User: The target is a bacterial DUF3892 domain-containing protein: MDLRVTCIKKNNSQLAHERIQFIGGVDAEGVRWKISVEEAIEGIAVGKWRFYAHVGGHPFWLVVAVSSLGQKYLKTDHDGEQPVNLLSLRECPPEK

The starting binder is a nanobody, numbered sequentially along its chain: EVQLLESGGGEVQPGGSLRLSCAASGFTFRHARMSWYRQAPGKQREWVSTIILFNFTKYAESVKGRFTISRDNAKNTLYLQMSSLRAEDTAVYYCAKFVESEDSLEESAFDYWGQGTLVTVKP

In silico complex, binder last:
């Protein structure tokens, strides 16, 4: 299934590719969801879901990338090595 | 407040089936990360299964192919369908909800647990 990402949750990492901890959005019924980057990558790998985001009015797919240290992370398909477009999304609201 | 109440435990013959339920309240149930754990007498609590976003499921190797985690968002109820039960499945089964901190500097998980339901697989 295809899920629109509208928000992220960041940590304090100085490494941009490690800074994103969670991605989130709102489903078709208006219920908020949030998922860790690790679980999102796992579900992408097994074909459970795909994620996309709108940046500057345009949709971009989220893709799994591998850092120079071998760590998997998320970026948009129009990001270079660093996930600049993905990092531009708003912070996710707190979970109740 | 988060409340979790397990039910559906009982005695069953080897090879039998049981369906456990966990009635949940006090939080937004749809898409919540929820798990089943179990604890046999004299052993450490062990993870059994987890359900997350859009019913993506994960299982401990010892239960793969025999147990199925699911939920009904209309009833705010988590389920564990157990089949092909074995003596080593005898345990108290707990449902759990994990909460991650929203504070930007620290992440912490708060674990909410039910009181448990006993499953006994006869020898």
């Amino acid at each position: 299934m295809d899920l629109r990402v509208t928000c992220i949750k960041k940590n304090n990492s100085q490494l941009a590719h490690e800074r994103i901890q969670f991605i989130g959005g709102v489903d078709a019924e208006g219920v908020r969801w949030k998922i860790s980057v690790e679980e999102a990558i796992e579900g992408i790998a097994v074909g459970k879901w795909r994620f996309y985001a709108h940046v500057g009015g345009h949709p971009f797919w989220l893709v799994v990338a591998v850092s120079s240290l071998g760590q998997k992370y998320l970026k948009t398909d129009h990001d270079g090595e660093q996930p600049v477009n993905l990092l531009s999304l708003r912070e996710c609201p707190p979970e109740k | 407040e988060v409340q979790l109440l397990e039910s559906g435990g009982g005695e069953v013959q080897p090879g039998g089936s049981l369906r456990l339920s966990c009635a949940a309240s006090g939080f937004t149930f749809r898409h919540a990360r929820m798990s089943w754990y179990r604890q046999a007498p004299g052993k450490q609590r062990e993870w059994v299964s987890t359900i997350i976003l859009f019913n993506f499921t994960k299982y401990a190797e010892s239960v793969k192919g025999r147990f199925t985690i699911s939920r009904d968002n209309a009833k705010n109820t988590l389920y564990l369908q157990m089949s092909s039960l074995r003596a080593e499945d005898t345990a108290v089964y707990y449902c759990a909800k994990f909460v991650e901190s929203e504070d930007s500097l620290e992440e912490s998980a708060f674990d909410y647990w039910g009181q448990g339901t006993l499953v006994t697989v006869k020898p």

Model: Every structure and effect on binding described here comes from computation, not from measurement.

User: What does R33Q+L105S do to the nanobody?

Model: It changes Arg33 in CDR1 and Leu105 in CDR3, whose contacts are unknown because the starting design has no reliable placement on the target. The variant ranks lower. Its placement is also uncertain, so contacts cannot explain the drop.

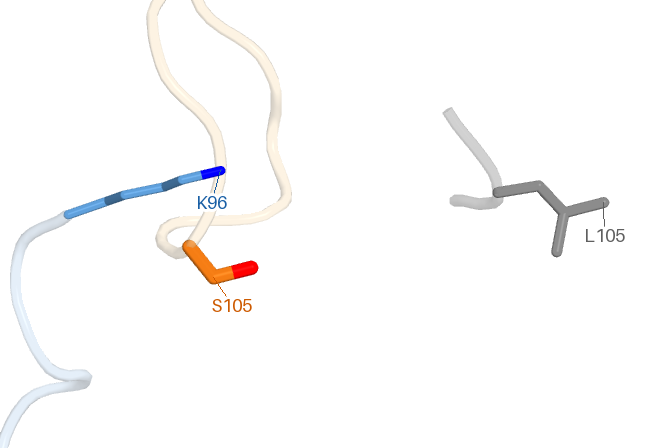
L105S near target Lys96, with the old binder laid onto the new pose, the old side chain gray, the new one orange and the target blue. In every panel, a dashed line is a polar contact in that particular model; the text counts only contacts that most of the models share.

User: And H31F+L105F?

Model: Binder His31 in CDR1 and Leu105, neither with known partners, both become phenylalanine. Computed binding goes down. The model still cannot settle on a pose, and neither mutation can be blamed individually.

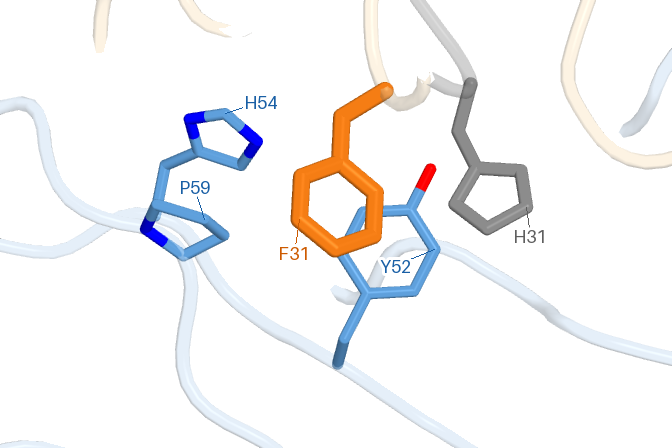
H31F with target Tyr52, His54 and Pro59, the old binder laid onto the new pose.

User: What about F56W+S104G?

Model: This enlarges Phe56 in CDR2 and removes the side chain of Ser104 in CDR3, again with no trustworthy contacts beforehand. The pair is predicted to be harmless but no help, so the start remains the current lead. Binder Trp56 rests against target Glu42, Gly43, Lys48 and Trp49, while Gly104 only grazes target Gln21.

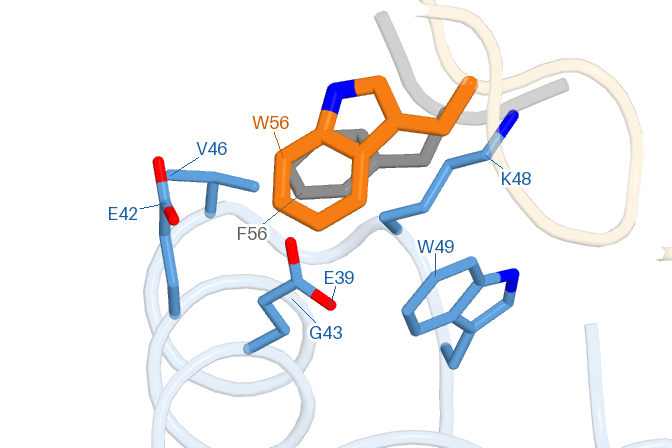
F56W among target Glu39, Glu42, Gly43, Val46, Lys48 and Trp49.

User: What happens with H31Y+R33N?

Model: Both mutations fall in CDR1, where His31 and Arg33 have no defined partners. The first brings a larger ring and the second removes a positive charge. Together they are predicted to diminish binding. Without a dependable pose, the cause stays open.

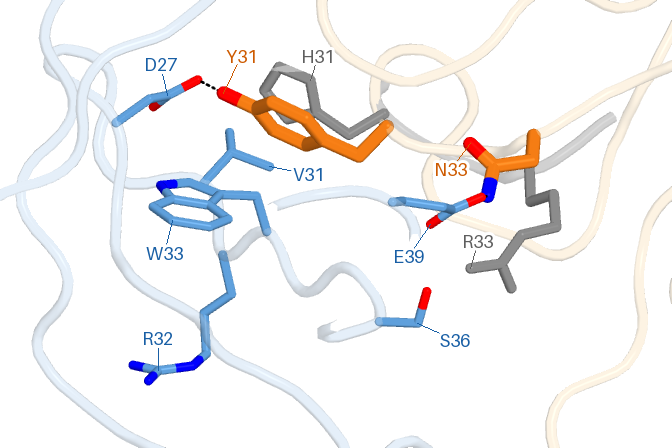
H31Y+R33N with target Asp27, Val31, Arg32, Trp33, Ser36 and Glu39.

User: How does L53A fare?

Model: Leu53 in CDR2, whose partners are likewise undefined, has its side chain trimmed to a methyl group. This is predicted to boost binding greatly, and the variant becomes the current lead. The nanobody now has a credible pose, with Ala53 lightly touching target Trp33, Lys34, Ile35 and Trp49. Leucine's branched side chain may fit poorly against this largely hydrophobic patch and keep the loop from seating.

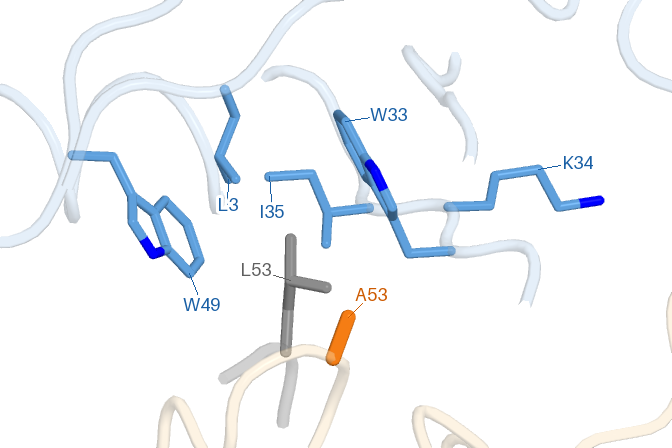
L53A beside target Leu3, Trp33, Lys34, Ile35 and Trp49.

User: What if L105N is added to that?

Model: Leu105 in CDR3 has no consistent contact with the target in the current lead. With asparagine there, the variant ranks about the same and is not kept. Binder Asn105 lies against target Asn12 and hydrogen bonds to its backbone, but binder Glu100 loses its packing and salt bridge with target Lys9. The gain and the loss may cancel.

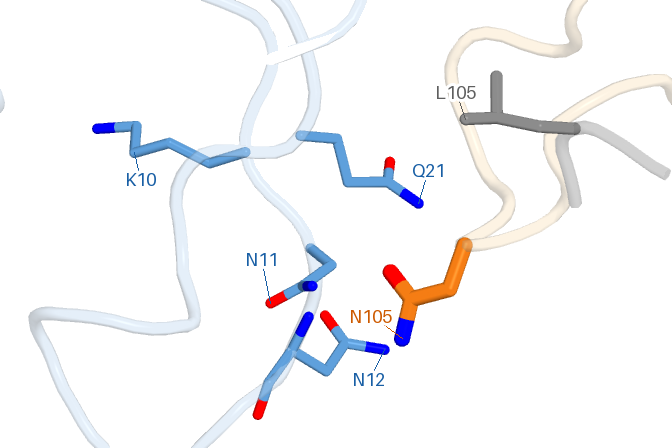
L105N with target Lys10, Asn11, Asn12 and Gln21, the old binder laid onto the new pose.

User: What is the effect of I52K?

Model: Ile52 in CDR2 sits against target Ile35 and Glu39. Replacing it with lysine is predicted to be harmful. Lys52 forms a salt bridge with target Glu39 but gives up the isoleucine's packing. Binder Arg33 switches its own bridge from target Glu39 to Glu95, and binder Phe54 leaves target Met1 and Asp27. New contacts from binder Thr28 to target Val31 and from binder Phe56 to target Glu39 do not compensate. The lysine probably sacrifices a hydrophobic fit to compete for an acid that already has partners.

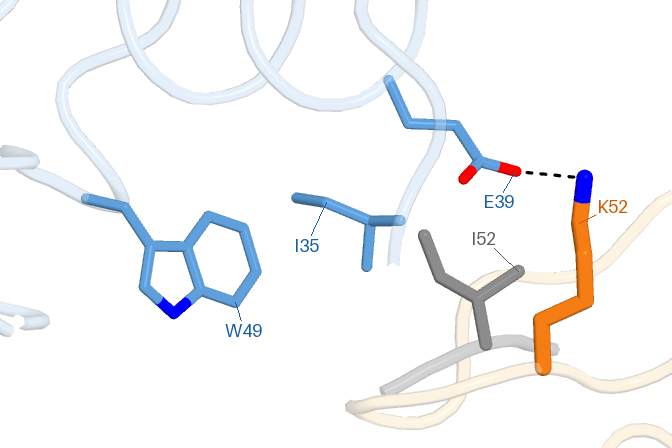
I52K next to target Ile35, Glu39 and Trp49.

User: And K58R?

Model: Lys58 in CDR2 lies along Glu39, on a target helix, and forms a salt bridge with it. Computed binding is essentially unchanged with arginine, so the current lead keeps lysine. Arg58 loses the packing but retains the bridge, which suggests that the positive charge matters more here than the exact shape.

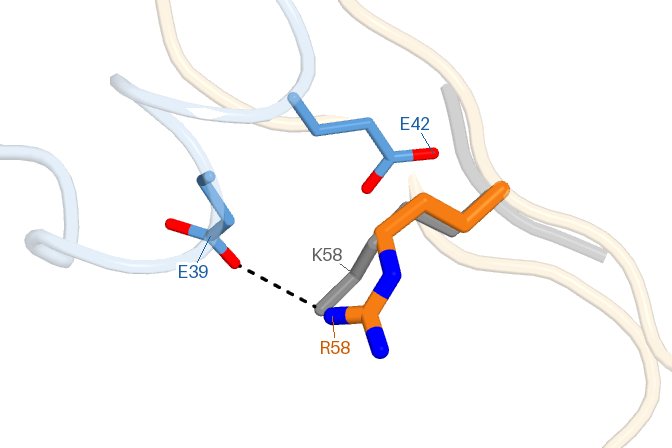
K58R with target Glu39 and Glu42.

User: How about H31I+L105S?

Model: In the current lead, binder His31 hydrogen bonds to target Asp27 and nestles against target Val31 and Trp33, while Leu105 has no regular partner. This variant is far less likely to bind, by the model, and can no longer be placed reliably. Isoleucine offers neither histidine's hydrogen bond nor its flat ring, which makes H31I a plausible cause, although the two mutations are not tested separately.

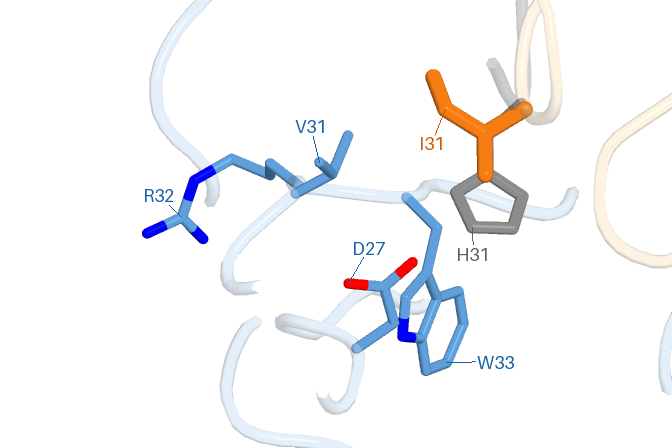
H31I with target Asp27, Val31, Arg32 and Trp33.

User: What does F98G+E102S do?

Model: It shrinks two CDR3 residues at the edge of the interface: Phe98, which brushes target Glu95, and Glu102, which just reaches target Lys9. Computed binding goes up, and both mutations join L53A in the current lead.

The new residues touch little themselves, as Gly98 has no lasting contact and Ser102 skims target Phe22. Elsewhere, binder Ala53 settles onto target Ile35, binder Glu100 meets target Glu95, and binder Asp103 hydrogen bonds to target Ser36. Binder Glu100 and Ser101 both let go of target Lys9. The benefit may come from CDR3 rearranging, but it cannot be assigned to either mutation alone.

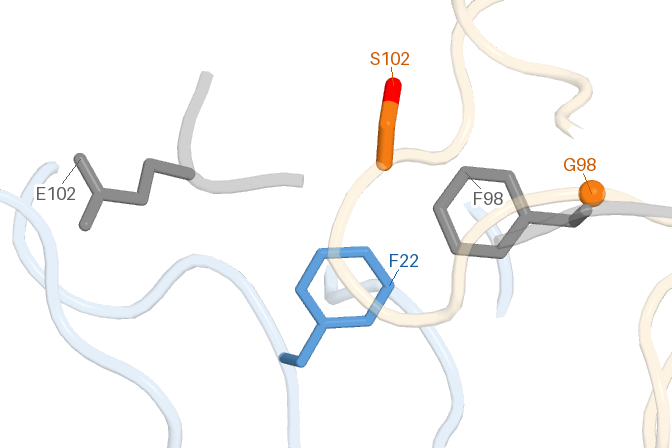
F98G+E102S with target Phe22, the old binder laid onto the new pose.

User: Where does F56V land?

Model: Binder Phe56 spans Glu42 and Gly43 on the target helix as well as target Lys48 and Trp49. The valine variant ranks lower. Val56 still reaches Lys48 and Trp49 but loses the helix. Binder Ile52 also comes away from target Ile35, and binder Phe54 loses its contact with target Asp27 and its backbone hydrogen bond to target Lys48, though binder Lys58 gains packing against target Glu39. Valine seems too short to cover this surface and support the surrounding loop.

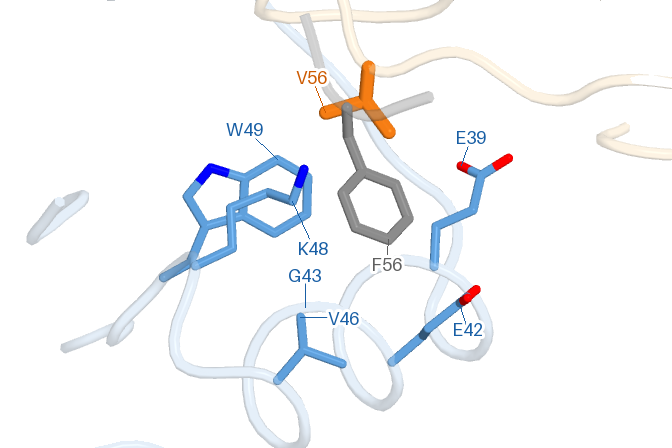
F56V among target Glu39, Glu42, Gly43, Val46, Lys48 and Trp49.

User: What about reversing a charge with E100R?

Model: Glu100 in CDR3 forms a salt bridge with target Lys34 and touches target Glu95, despite their shared negative charge. The reversal is predicted to diminish binding. Arg100 contacts both residues, bridges to Glu95 and makes backbone hydrogen bonds involving target Lys34 and Pro93. However, it puts a positive charge beside Lys34, and binder Lys97 loses its own bridge to target Glu95. The new bridge probably just replaces an existing one, while the attraction to Lys34 turns into repulsion.

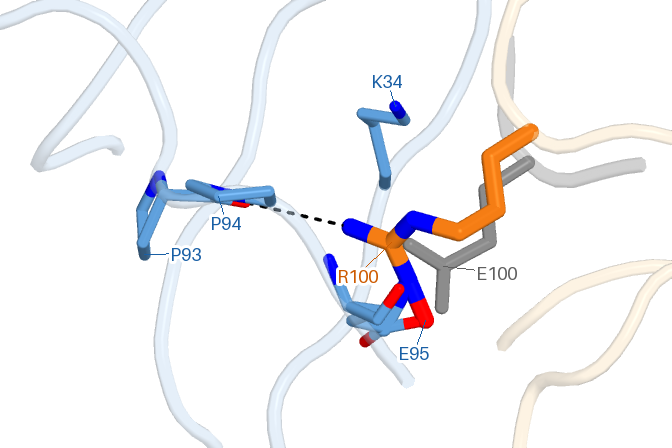
E100R with target Lys34, Pro93, Pro94 and Glu95.

User: And F56L?

Model: This puts leucine in place of the binder ring that covers target Glu42, Gly43, Lys48 and Trp49. Computed binding goes down. Like valine, Leu56 keeps only Lys48 and Trp49, and added packing between binder Lys58 and target Glu39 does not rescue it. Tryptophan, in the earlier paired variant, reaches the helix as phenylalanine does, so this site appears to need a broad aromatic face as well as hydrophobicity.

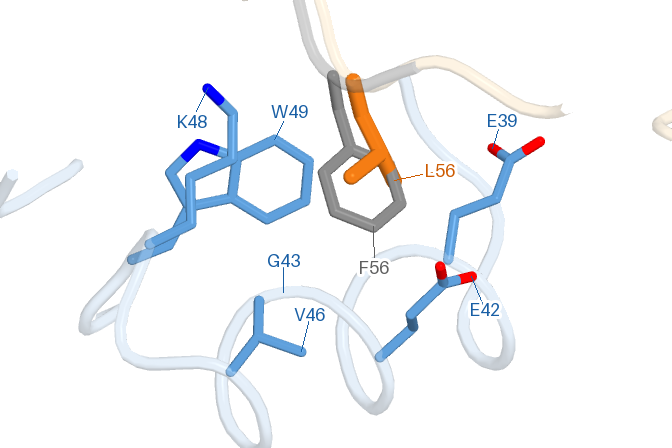
F56L among target Glu39, Glu42, Gly43, Val46, Lys48 and Trp49.

User: What comes of K58D?

Model: Binder Lys58, which pairs with the charge of target Glu39, becomes a short acidic residue. The variant ranks much lower. Asp58 finds no stable partner, the nanobody shifts on the target, and the bridge from binder Lys97 to target Glu95 disappears. A negative charge is likely unwelcome opposite a helix carrying Glu39 and Glu42.

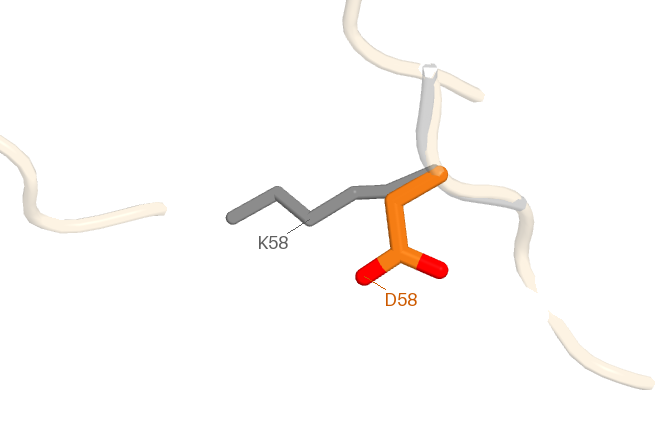
K58D with the old binder laid onto the new pose and no target residue close enough to be drawn.

User: How does S101D compare with the current lead?

Model: Ser101 in CDR3 makes only glancing contact with target Lys9 and Phe22. Aspartate here is predicted to be helpful, and the variant takes over as the current lead. Asp101 presses against target Lys9 and forms a salt bridge with target Lys34, while binder Lys58 gains packing against target Glu39. These strand lysines make a positive patch on the target, which plausibly favors another acid next to binder Glu100.

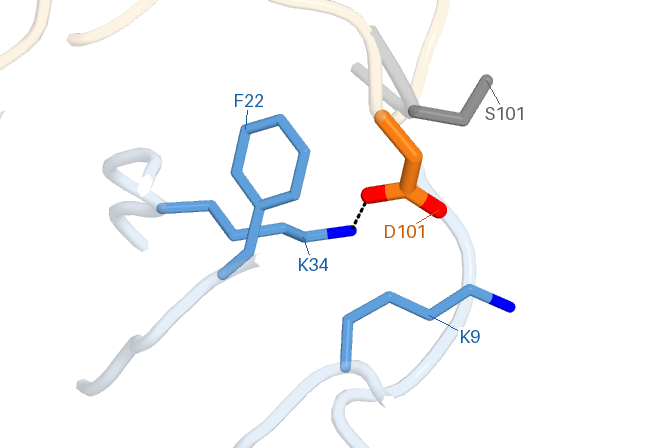
S101D with target Lys9, Phe22 and Lys34.

User: What does the model make of K58P?

Model: Binder Lys58 now has both packing and a salt bridge with target Glu39. Proline is predicted to be very harmful, and no convincing pose remains. It removes the positive charge, as aspartate does, and its ring restricts the backbone and eliminates an amide hydrogen. Either the lost bridge or a distorted CDR2 could be responsible.

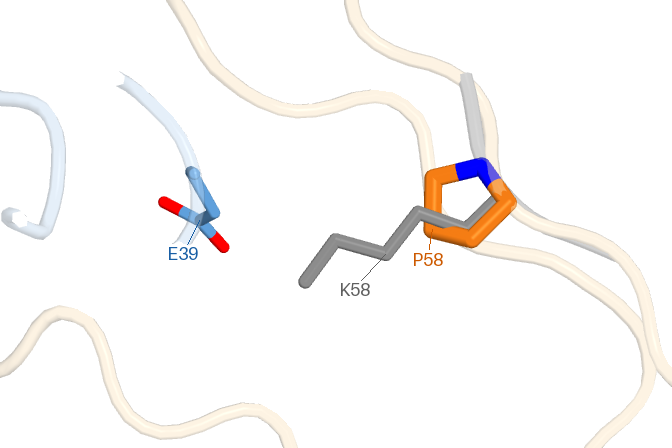
K58P near target Glu39, the variant laid onto the earlier design's pose.

User: And A53M?

Model: Binder Ala53 rests on target Ile35. Lengthening it to methionine is predicted to be harmless, with no clear gain, so alanine stays. Met53 reaches target Trp33, Ile35, Trp49 and Phe51. Binder Asp101 gains a bridge to target Lys9 and binder Asp103 touches target Glu39, but packing is lost between binder Phe54 and target Trp49, and between binder Lys58 and target Glu39. These exchanges may balance out. Because a long, flexible side chain fits, leucine's trouble at this position is more likely its branching than its size.

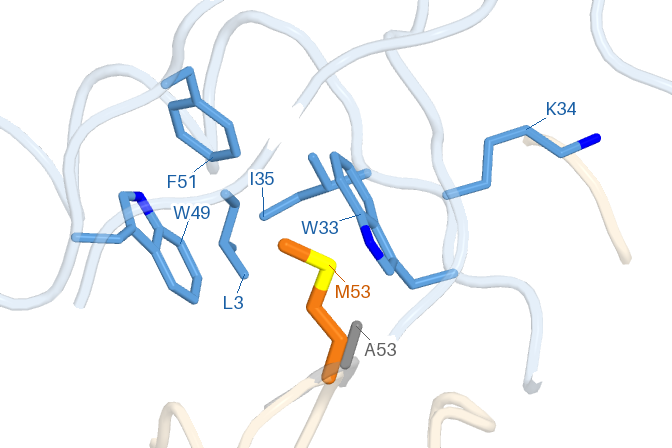
A53M beside target Leu3, Trp33, Lys34, Ile35, Trp49 and Phe51.

User: What happens with E100R+S102L?

Model: Binder Glu100 bridges to target Lys34, lies against target Pro94 and Glu95, and hydrogen bonds to the Glu95 backbone. Binder Ser102 only skims target Phe22. With both replaced, computed binding goes down sharply. Arg100 keeps just the packing against Glu95, and Leu102 engages Phe22 no better than serine does. Losing the acid probably contributes, since E100R alone also ranks lower, but that comparison uses an earlier lead and leaves the share of S102L unclear.

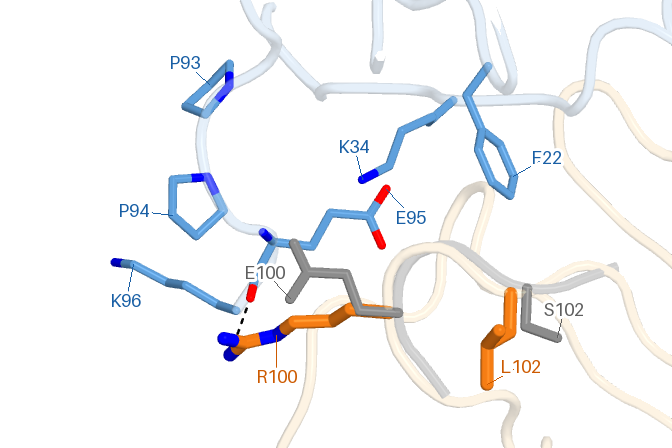
E100R+S102L with target Phe22, Lys34, Pro93, Pro94, Glu95 and Lys96.

User: Which design ranks highest overall?

Model: The nanobody carrying L53A+F98G+S101D+E102S ranks far higher than the start and has a confidently predicted interface. Its sequence is: EVQLLESGGGEVQPGGSLRLSCAASGFTFRHARMSWYRQAPGKQREWVSTIIAFNFTKYAESVKGRFTISRDNAKNTLYLQMSSLRAEDTAVYYCAKGVEDSDSLEESAFDYWGQGTLVTVKP

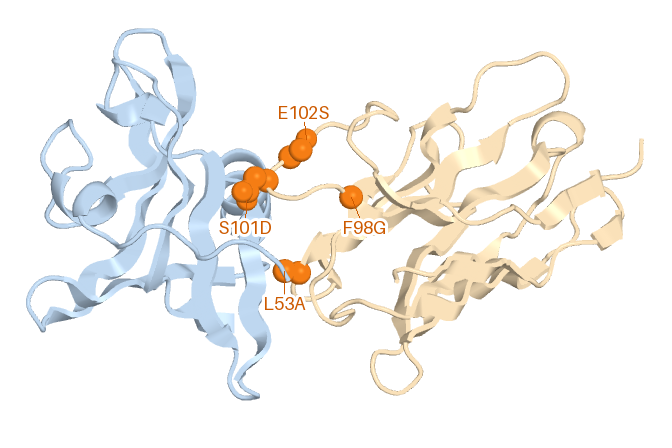
The whole final complex, with the target pale blue, the binder pale orange and the side chains that differ from the start as orange spheres.

User: So what does this target want from a binder?

Model: The predictions favor a hydrophobic center supplied by CDR2. Binder Ile52 and Ala53 cover target Ile35, with methionine tolerated at 53. Position 56 does best with an aromatic ring that reaches from target Trp49 to the helix. Binder Phe54 lies across target Met1, Leu3, Asp27, Trp33 and Trp49, though no variant tests it.

Around that center, they favor charges matched to each patch. The target's Glu39 pairs with binder Arg33 and with lysine or arginine at 58, while its Lys34 pairs with acids at binder positions 100 and 101. In CDR1, Arg30 bridges to target Asp27 and Glu29, and His31 combines ring packing with a hydrogen bond. In CDR3, Asp103 hydrogen bonds to target Ser36, and the small Gly98 and Ser102 are favored as a pair.

The model argues against leucine at binder position 53, lysine at 52, valine or leucine at 56, aspartate or proline at 58, and arginine at 100. Every variant replacing binder His31 or Arg33 also ranks lower, though each carries a second mutation. A new salt bridge is not expected to help here if it displaces an existing one.